# Reviewing swaps in an antibody Fv against a DUF397 protein

The target was a protein containing DUF397, a domain of unknown function, and the sequence used may represent just one domain of it.

Target sequence: MQQPPIYNGMPSSDLGSEGWHKPWSGGNGGNCVETMKLADGRVAVRQSADPDGPALIYTPGEITAFILGAKAGKADFLLS

The binder was an antibody Fv, with heavy (HC) and light (LC) variable domains. Residues are numbered sequentially along each chain, not by an antibody convention.

Starting design: VH: EVQLVESGGGLVQPGGSLRLSCAASEFTIIYYRLSWVRQAPGKGLEWVSVILVNGNTKYADSVKGRFTISRDSSKNTLYLQMNSLRAEDTAVYYCARTFPTRPDHYWGQGTLVTVSS VL: DIQMTQPPSPLFASVGDRVTITCRASQSVSSHLAWYQQKPGKAPKLLIYKASNLQSGVPSRFSGSGSETEFTLTISSLQPDDFATYYCQQLKKDPSTFGQGTKVEIK

Predicted structure:
Amino acid sequence: MQQPPIYNGMPSSDLGSEGWHKPWSGGNGGNCVETMKLADGRVAVRQSADPDGPALIYTPGEITAFILGAKAGKADFLLS
Amino acid sequence: EVQLVESGGGLVQPGGSLRLSCAASEFTIIYYRLSWVRQAPGKGLEWVSVILVNGNTKYADSVKGRFTISRDSSKNTLYLQMNSLRAEDTAVYYCARTFPTRPDHYWGQGTLVTVSS
Amino acid sequence: DIQMTQPPSPLFASVGDRVTITCRASQSVSSHLAWYQQKPGKAPKLLIYKASNLQSGVPSRFSGSGSETEFTLTISSLQPDDFATYYCQQLKKDPSTFGQGTKVEIK
Repeated sequence: MQQPPIYNGMPSSDLGSEGWHKPWSGGNGGNCVETMKLADGRVAVRQSADPDGPALIYTPGEITAFILGAKAGKADFLLS
Repeated sequence: EVQLVESGGGLVQPGGSLRLSCAASEFTIIYYRLSWVRQAPGKGLEWVSVILVNGNTKYADSVKGRFTISRDSSKNTLYLQMNSLRAEDTAVYYCARTFPTRPDHYWGQGTLVTVSS
Repeated sequence: DIQMTQPPSPLFASVGDRVTITCRASQSVSSHLAWYQQKPGKAPKLLIYKASNLQSGVPSRFSGSGSETEFTLTISSLQPDDFATYYCQQLKKDPSTFGQGTKVEIK
């Protein structure tokens, strides 16, 4: 029975214990969103407090749209 | 079925070089964690090197600076370039596809590297 | 690096014996531990993944238990095919180190 190698919700540890980036380190108590760029250009995202938990897998386009929208203020509704 | 086939082993003098190959079938190597593991005659398994799904590589201290792991997606093949070989590098070299939490780990049958004068 | 320790080889046993092999990690590896069987001239074969899960096609007499730093492989009733060397490997952190192996030999 074949499991897909990379899938949305997969255990983050199966992508690796290293190579996760915290571009916002220290911003909210030292733990935050961690990301990993995959060899095919997709991006995995995990919560740093749960490094063995599920990873969400996004296309480069999805990440680009989020970054540009955030720079334009379109994600500010997520702030308190 | 998933297969890993190592090749490129042989007899080499100390200070020499070899390039090992691991041809993969029935899966695409860039999506998997792939490792080289060696076993000296009569000894246990020793982790040598890994290439991760993000392309990052790591090496055992005993080989760091001398060995290079790489992959060629167009040939679906993993490589180990071994330079400055020493007698203590004598071993059967396996390539392996493993997971921290998932089943279906696969190993090749190994290729023998002998480093001797 | 995480050191993995297995009991000294060889471990002598008879067909029908219950055999236990332990593996101790120098720091927590959660449940990211695999057990392998290796026979002479052959590549290692996966028996147990994620500490306690039986690989498809492996006889049910094999089982694994433990987490964090202490792990056990159990063979409930040793068969002639089970005389081999057994390795644990932690897969929590690279280098993903192995125990030194435990050879099960006929008594």

The site combined the target's loop around Pro5 and Ile6, a short helix from Ser13 to Leu15, the following loop with Ser17 and Glu18, the stretch from Met36 to Asp40, and Asp52. Much of it was acidic, with nonpolar side chains in between. All three HC CDRs reached it in the starting model, as did CDR-L3.

Every structure and binding outcome here was predicted by computation, and none was measured. Each variant was made from the best design so far, called the reference, and compared with it.

## Asparagine in place of LC Lys93

LC Lys93, in CDR-L3, only grazed the target's Ser17. With asparagine there, the variant ranked about level with the reference and was not kept. LC Asn93 grazed the same serine, and elsewhere HC Tyr106 gained a hydrogen bond to the target's Gln2. The lysine's charge apparently contributed little at this edge.

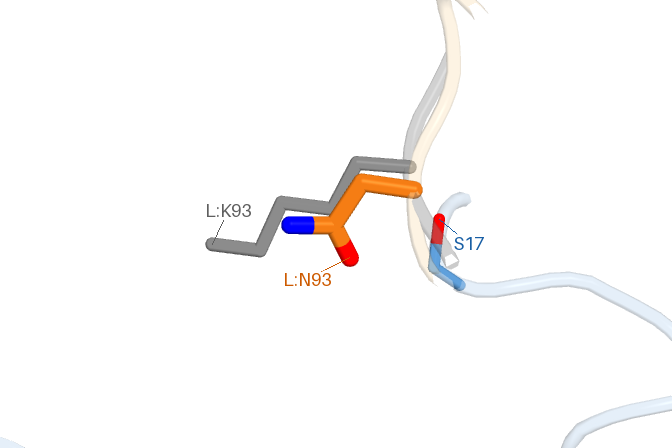
Asparagine in place of LC Lys93 near the target's Ser17, with the old side chain gray, the new one orange and target residues blue, as in all the close-ups. Here and below, any dashes link polar atoms that lie close in one sampled model; the text goes by what most predictions agree on, which may be fewer bonds.

## Glycine in place of HC Asn56

HC Asn56, in CDR-H2, made marginal contact with the target's Gly19. Swapping it for glycine left predicted binding essentially unchanged, so the reference stood. The glycine had no lasting contact with the target, which suggested that the asparagine side chain was dispensable.

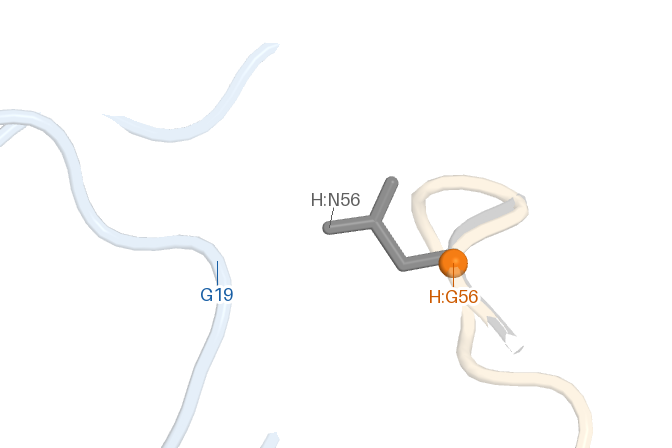
Glycine in place of HC Asn56, with the target's Gly19.

## Valine in place of HC Asn56

The same asparagine, at the fringe of the target's Gly19, was next replaced by valine. This too ranked alongside the reference and was set aside. Valine brushed the target's Glu18 and Gly19, probably too lightly to bury much of its nonpolar surface.

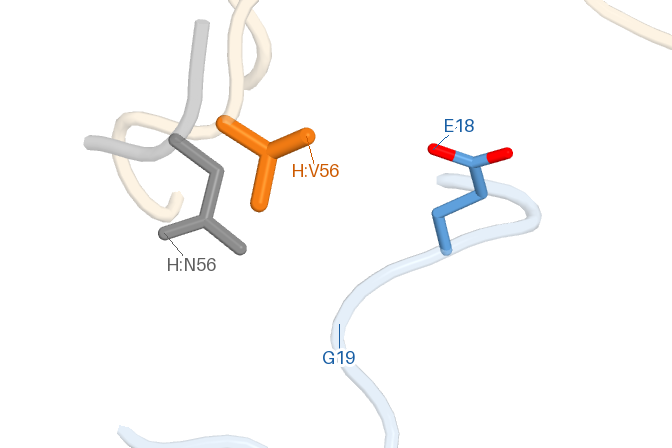
Valine in place of HC Asn56, with the target's Glu18 and Gly19.

## Aspartate in place of HC Asn54 and alanine in place of HC Lys58

In CDR-H2, HC Asn54 rested against the target's Met36, while HC Lys58 lay along Glu18 and formed a salt bridge with it. Changing them to aspartate and alanine made no appreciable difference to the ranking, and neither swap was kept.

HC Asp54 still met Met36, but HC Ala58 no longer held any target contact. Exposed salt bridges often add little because water competes for both charges. That may have applied here, although the two swaps could also have offset each other.

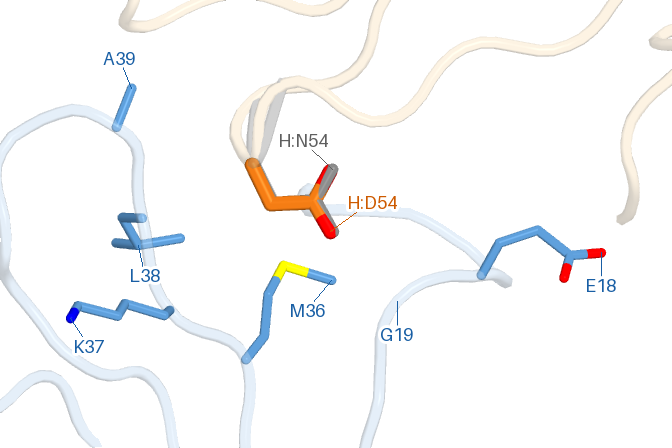
Aspartate in place of HC Asn54, with the target's Glu18, Gly19 and Met36 through Ala39.

## Lysine in place of HC Tyr31 and asparagine in place of HC Pro100

HC Tyr31, in CDR-H1, packed against the target's Pro5, Ile6 and Asp40. HC Pro100, in CDR-H3, sat on the helix at Ser13 and Asp14. Putting lysine and asparagine at these positions was predicted to diminish binding, and the pair was dropped.

The variant could not be placed on the target with confidence, so its contacts could not be read. Losing proline may have loosened CDR-H3, or lysine may have been a poor fit near the target's Arg42. Neither swap could be blamed alone.

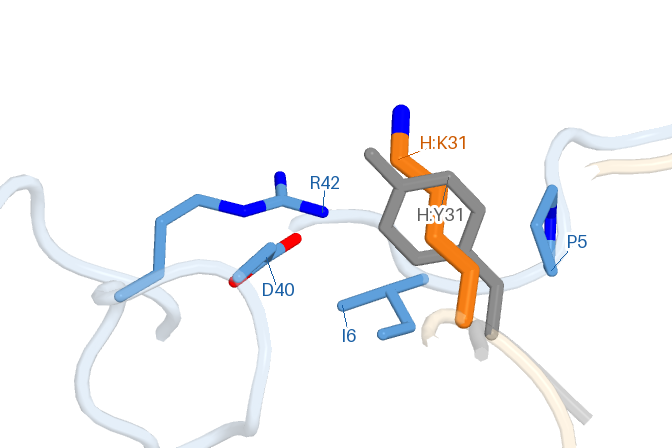
Lysine in place of HC Tyr31, with the target's Pro5, Ile6, Asp40 and Arg42.

## Serine in place of HC Asn54 and aspartate in place of HC Asn56

This variant put serine at the HC asparagine that met the target's Met36, and aspartate at the one that skimmed Gly19. It ranked much like the reference, which stayed in place.

Both new residues kept their predecessors' contacts. Elsewhere, HC Val53 came off the target's Leu15, and HC Arg102 lost a hydrogen bond to the backbone of Pro4. This part of CDR-H2 seemed to accept different small polar residues.

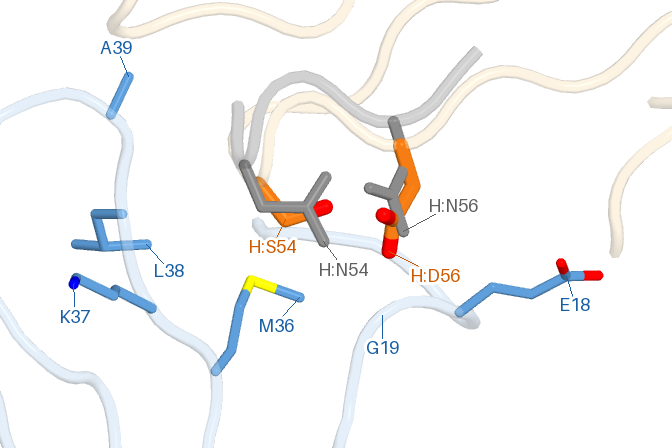
Serine in place of HC Asn54 and aspartate in place of HC Asn56, with the target's Glu18, Gly19 and Met36 through Ala39.

## Tyrosine in place of HC Phe99 and glycine in place of LC Asp94

HC Phe99, in CDR-H3, lay against the target's Asp14, and LC Asp94, in CDR-L3, lightly touched Ser17 and Glu18. The variant with tyrosine and glycine ranked worse and was discarded.

HC Tyr99 stayed on Asp14, while LC Gly94 retained only a faint contact with Glu18. HC Arg102 gained a salt bridge to Asp14 and lost its bond to the Pro4 backbone. An unpaired hydroxyl or a more flexible CDR-L3 could have been costly, but the contacts did not settle which swap mattered.

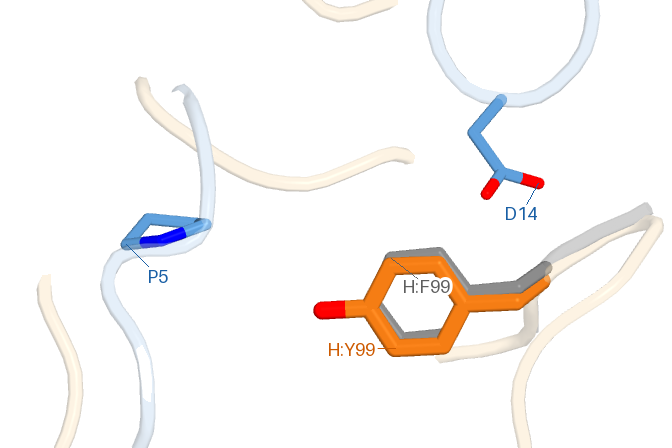
Tyrosine in place of HC Phe99, with the target's Pro5 and Asp14.

## Glutamate in place of HC Tyr31

Here HC Tyr31, whose side chain lay against the target's Pro5, Ile6 and Asp40, alone became glutamate. The swap was predicted to boost binding, and this variant became the reference.

HC Glu31 kept the packing on Pro5 and formed a salt bridge with the target's Arg42, though it also brought its negative charge close to Asp40. The salt bridge was one possible contributor, but a flexible polar side chain may simply have fitted between these charged residues better than a bulky ring.

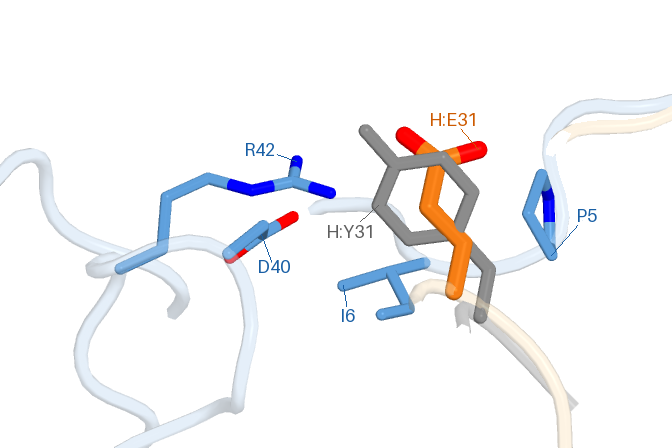
Glutamate in place of HC Tyr31, with the target's Pro5, Ile6, Asp40 and Arg42.

## Asparagine in place of HC Glu26

HC Glu26, at the start of CDR-H1, only just reached the target's Gln2. Asparagine neither raised nor lowered the ranking appreciably and was not adopted. The shorter side chain made no consistent target contact, so the original touch had probably been incidental.

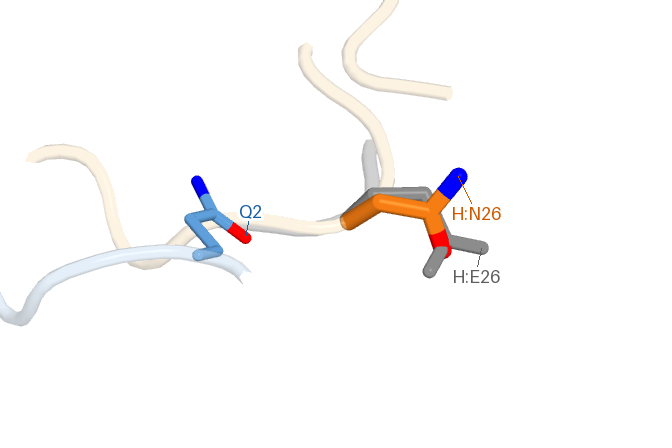
Asparagine in place of HC Glu26, with the target's Gln2.

## Phenylalanine in place of HC Tyr32

HC Tyr32, in CDR-H1, packed against the target's Pro5, and phenylalanine removed only its hydroxyl. The variant ranked worse, so tyrosine stayed. The ring still met Pro5, leaving the contacts with no explanation for the drop. The hydroxyl may have helped position the loop or suited a partly solvated spot.

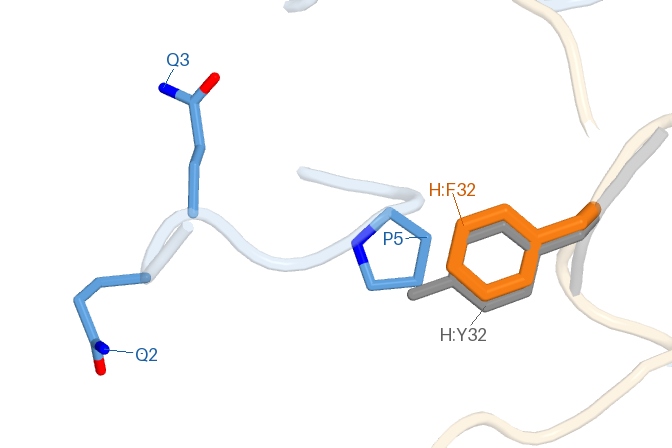
Phenylalanine in place of HC Tyr32, with the target's Gln2, Gln3 and Pro5.

## Tryptophan in place of HC Phe99

In the current reference, HC Phe99 had only slight contact with the target's Asp14. With tryptophan in its place, the variant ranked better and took over as the reference, carrying HC Glu31 with it.

HC Trp99 packed against both Pro5 and Asp14. The larger indole probably filled space between the target's N-terminal loop and its helix, and proline rings stack well on aromatic faces. Neither phenylalanine nor tyrosine had packed on Pro5 from this position.

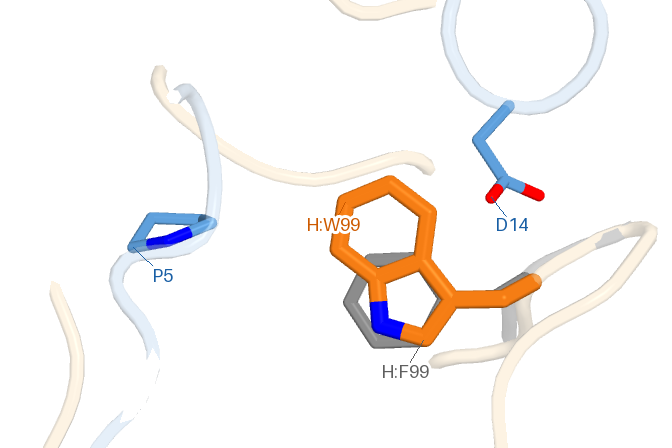
Tryptophan in place of HC Phe99, with the target's Pro5 and Asp14.

## Asparagine in place of HC Gly55

HC Gly55, in CDR-H2, skirted the target's Ala39. Asparagine had no clear effect on predicted binding, and the reference was retained. The contact with Ala39 remained marginal, suggesting that there was room for a side chain but little for it to grip.

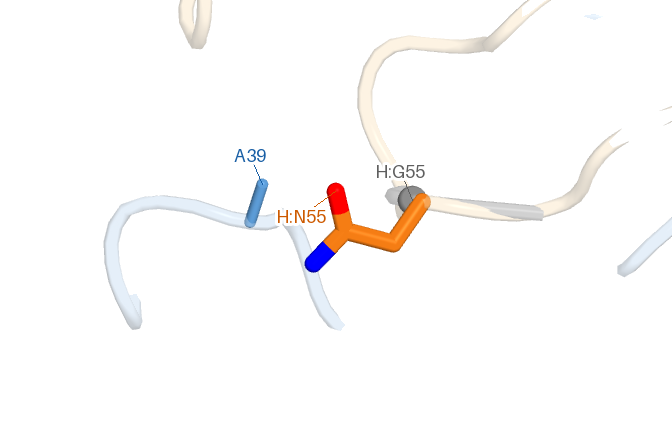
Asparagine in place of HC Gly55, with the target's Ala39.

## Tryptophan in place of HC Tyr32

This swap enlarged the HC ring at position 32 that rested on the target's Pro5. It was predicted to diminish binding and was not carried forward.

HC Trp32 still packed on Pro5, but nearby HC Ile30 shifted from the target's Asp40 to Ala39. The extra bulk may have nudged CDR-H1 without gaining a partner. As with phenylalanine, touching Pro5 was not enough to stand in for tyrosine.

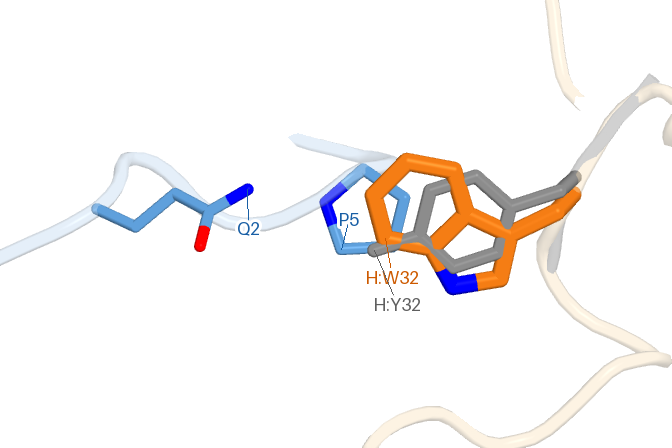
Tryptophan in place of HC Tyr32, with the target's Gln2 and Pro5.

## Arginine in place of HC Tyr32

Arginine exchanged the same tyrosine ring on the target's Pro5 for a long, positively charged side chain. The variant ranked worse than the reference, which kept its tyrosine.

HC Arg32 reached Pro5 but formed no salt bridge with the target, and HC Ile30 lost its packing on Asp40. All three replacements had kept the proline contact and fared worse, so the position seemed to depend on tyrosine's particular combination of shape and hydroxyl.

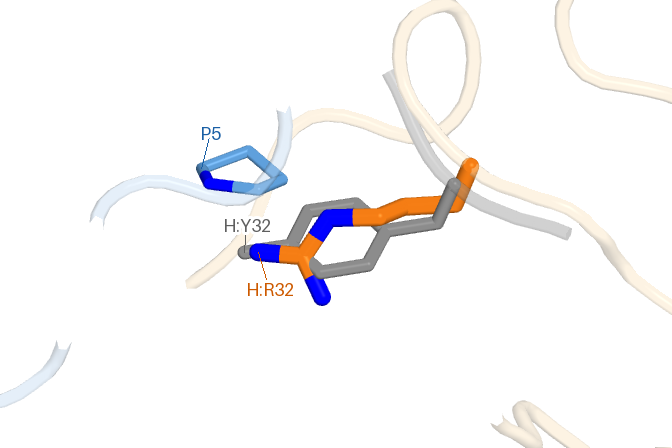
Arginine in place of HC Tyr32, with the target's Pro5.

## Glutamine in place of HC Glu31

HC Glu31 packed on the target's Pro5, paired with Arg42 and sat near the like charge of Asp40. Glutamine, its uncharged counterpart, ranked about the same, and glutamate was retained.

HC Gln31 stayed on Pro5 and hydrogen-bonded to Asp40, with no salt bridge to Arg42. Relief of the repulsion and the new bond may have balanced that loss. Negative charge thus appeared optional, and the useful feature was more likely a polar side chain of this length.

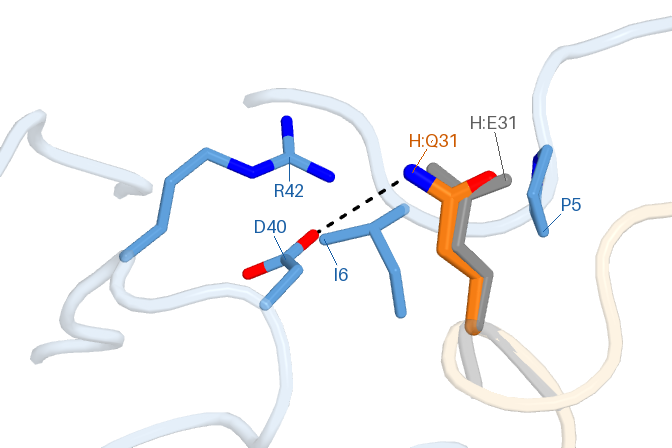
Glutamine in place of HC Glu31, with the target's Pro5, Ile6, Asp40 and Arg42.

## Serine in place of HC Asn54 and aspartate in place of LC Pro95

HC Asn54 lay against the target's Met36, whereas LC Pro95, in CDR-L3, had no regular contact with the target. Together, serine and aspartate were predicted to boost binding, and both entered the new reference.

HC Ser54 kept the Met36 contact and LC Asp95 stayed off the target, so the contact changes lay elsewhere. HC Val53 gained packing on the target's Leu38, and LC Asp94 on Gly16. HC Arg102 traded its packing on Asp14 and its bond to the Pro4 backbone for a salt bridge with Asp14. HC Glu31 lost its salt bridge to Arg42.

Removing proline may have let CDR-L3 settle against the target. However, serine's earlier neutral showing had come with a different partner swap and a different reference, so the gain could only be assigned to the pair.

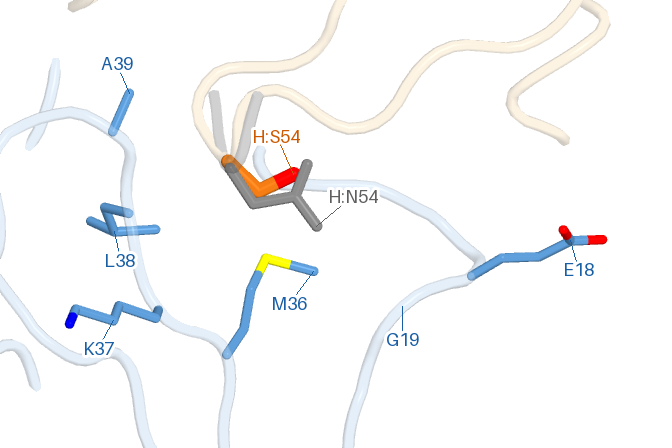
Serine in place of HC Asn54, with the target's Glu18, Gly19 and Met36 through Ala39.

## Leucine in place of HC Thr98 and glycine in place of HC Pro103

HC Thr98 and HC Pro103 flanked the contacting residues of CDR-H3 without engaging the target themselves. Leucine and glycine left the ranking about where it was, and the reference stood.

Neither new residue engaged the target either. HC Arg102 gave up its Asp14 salt bridge for hydrogen bonds to the backbone of Gln3 and Pro4, and LC Ser30 gained a hydrogen bond to the target's Asp52. These changes appeared to exchange one set of polar contacts for another of similar worth.

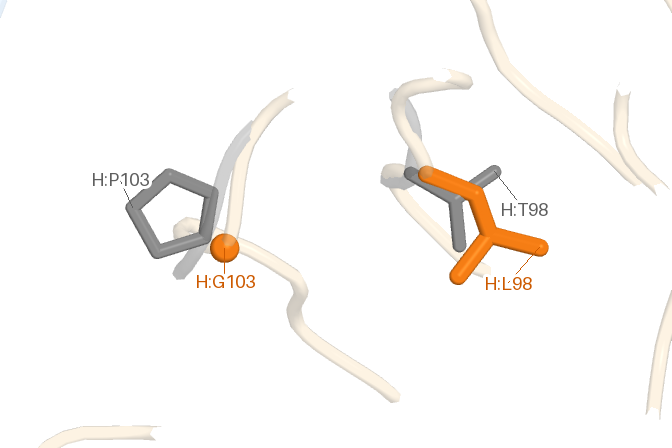
Leucine in place of HC Thr98 and glycine in place of HC Pro103, with no target residue near enough to be drawn.

## The best design

The best design carried four swaps: glutamate in place of HC Tyr31, serine in place of HC Asn54, tryptophan in place of HC Phe99 and aspartate in place of LC Pro95. It ranked far better than the starting design. Its modelled interface was moderately confident, and whether it really binds remained unknown.

Final design: VH: EVQLVESGGGLVQPGGSLRLSCAASEFTIIEYRLSWVRQAPGKGLEWVSVILVSGNTKYADSVKGRFTISRDSSKNTLYLQMNSLRAEDTAVYYCARTWPTRPDHYWGQGTLVTVSS VL: DIQMTQPPSPLFASVGDRVTITCRASQSVSSHLAWYQQKPGKAPKLLIYKASNLQSGVPSRFSGSGSETEFTLTISSLQPDDFATYYCQQLKKDDSTFGQGTKVEIK

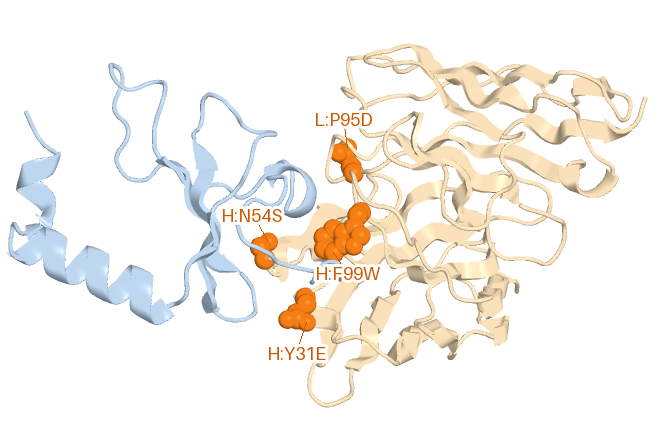
The whole final complex, with the target pale blue, the binder pale orange and the side chains that differ from the start shown as orange spheres.

## What the predictions favored on this target

The interface centred on the target's Pro5 and Asp14. The predictions favored a large aromatic spanning both, as HC Trp99 did, with tyrosine at HC position 32 and glutamate or glutamine at HC position 31 also meeting Pro5. On the helix, HC Pro100 supplied packing, HC Thr101 hydrogen-bonded to Asp14, HC Arg102 paired with its charge, and LC His32 bonded to Ser13.

Around this core, nonpolar HC Val53 packed on the target's Ile6 and Leu38 and made a backbone hydrogen bond with Ala39, while HC Ile30 rested on Asp40. Small polar residues at HC position 54 suited Met36. LC Asp94 hydrogen-bonded to the Ser17–Glu18 loop, and LC Lys92 paired with Asp52. Several of these positions were never varied, so their roles rested on modelled contacts alone.

Swaps at HC positions 26, 55 and 56 and LC position 93 offered little, and the salt bridges to the target's Glu18 and Arg42 appeared dispensable. The predictions argued against phenylalanine, tryptophan or arginine in place of HC Tyr32. They also disfavored two combinations whose members were never separated: HC Lys31 with HC Asn100, and HC Tyr99 with LC Gly94.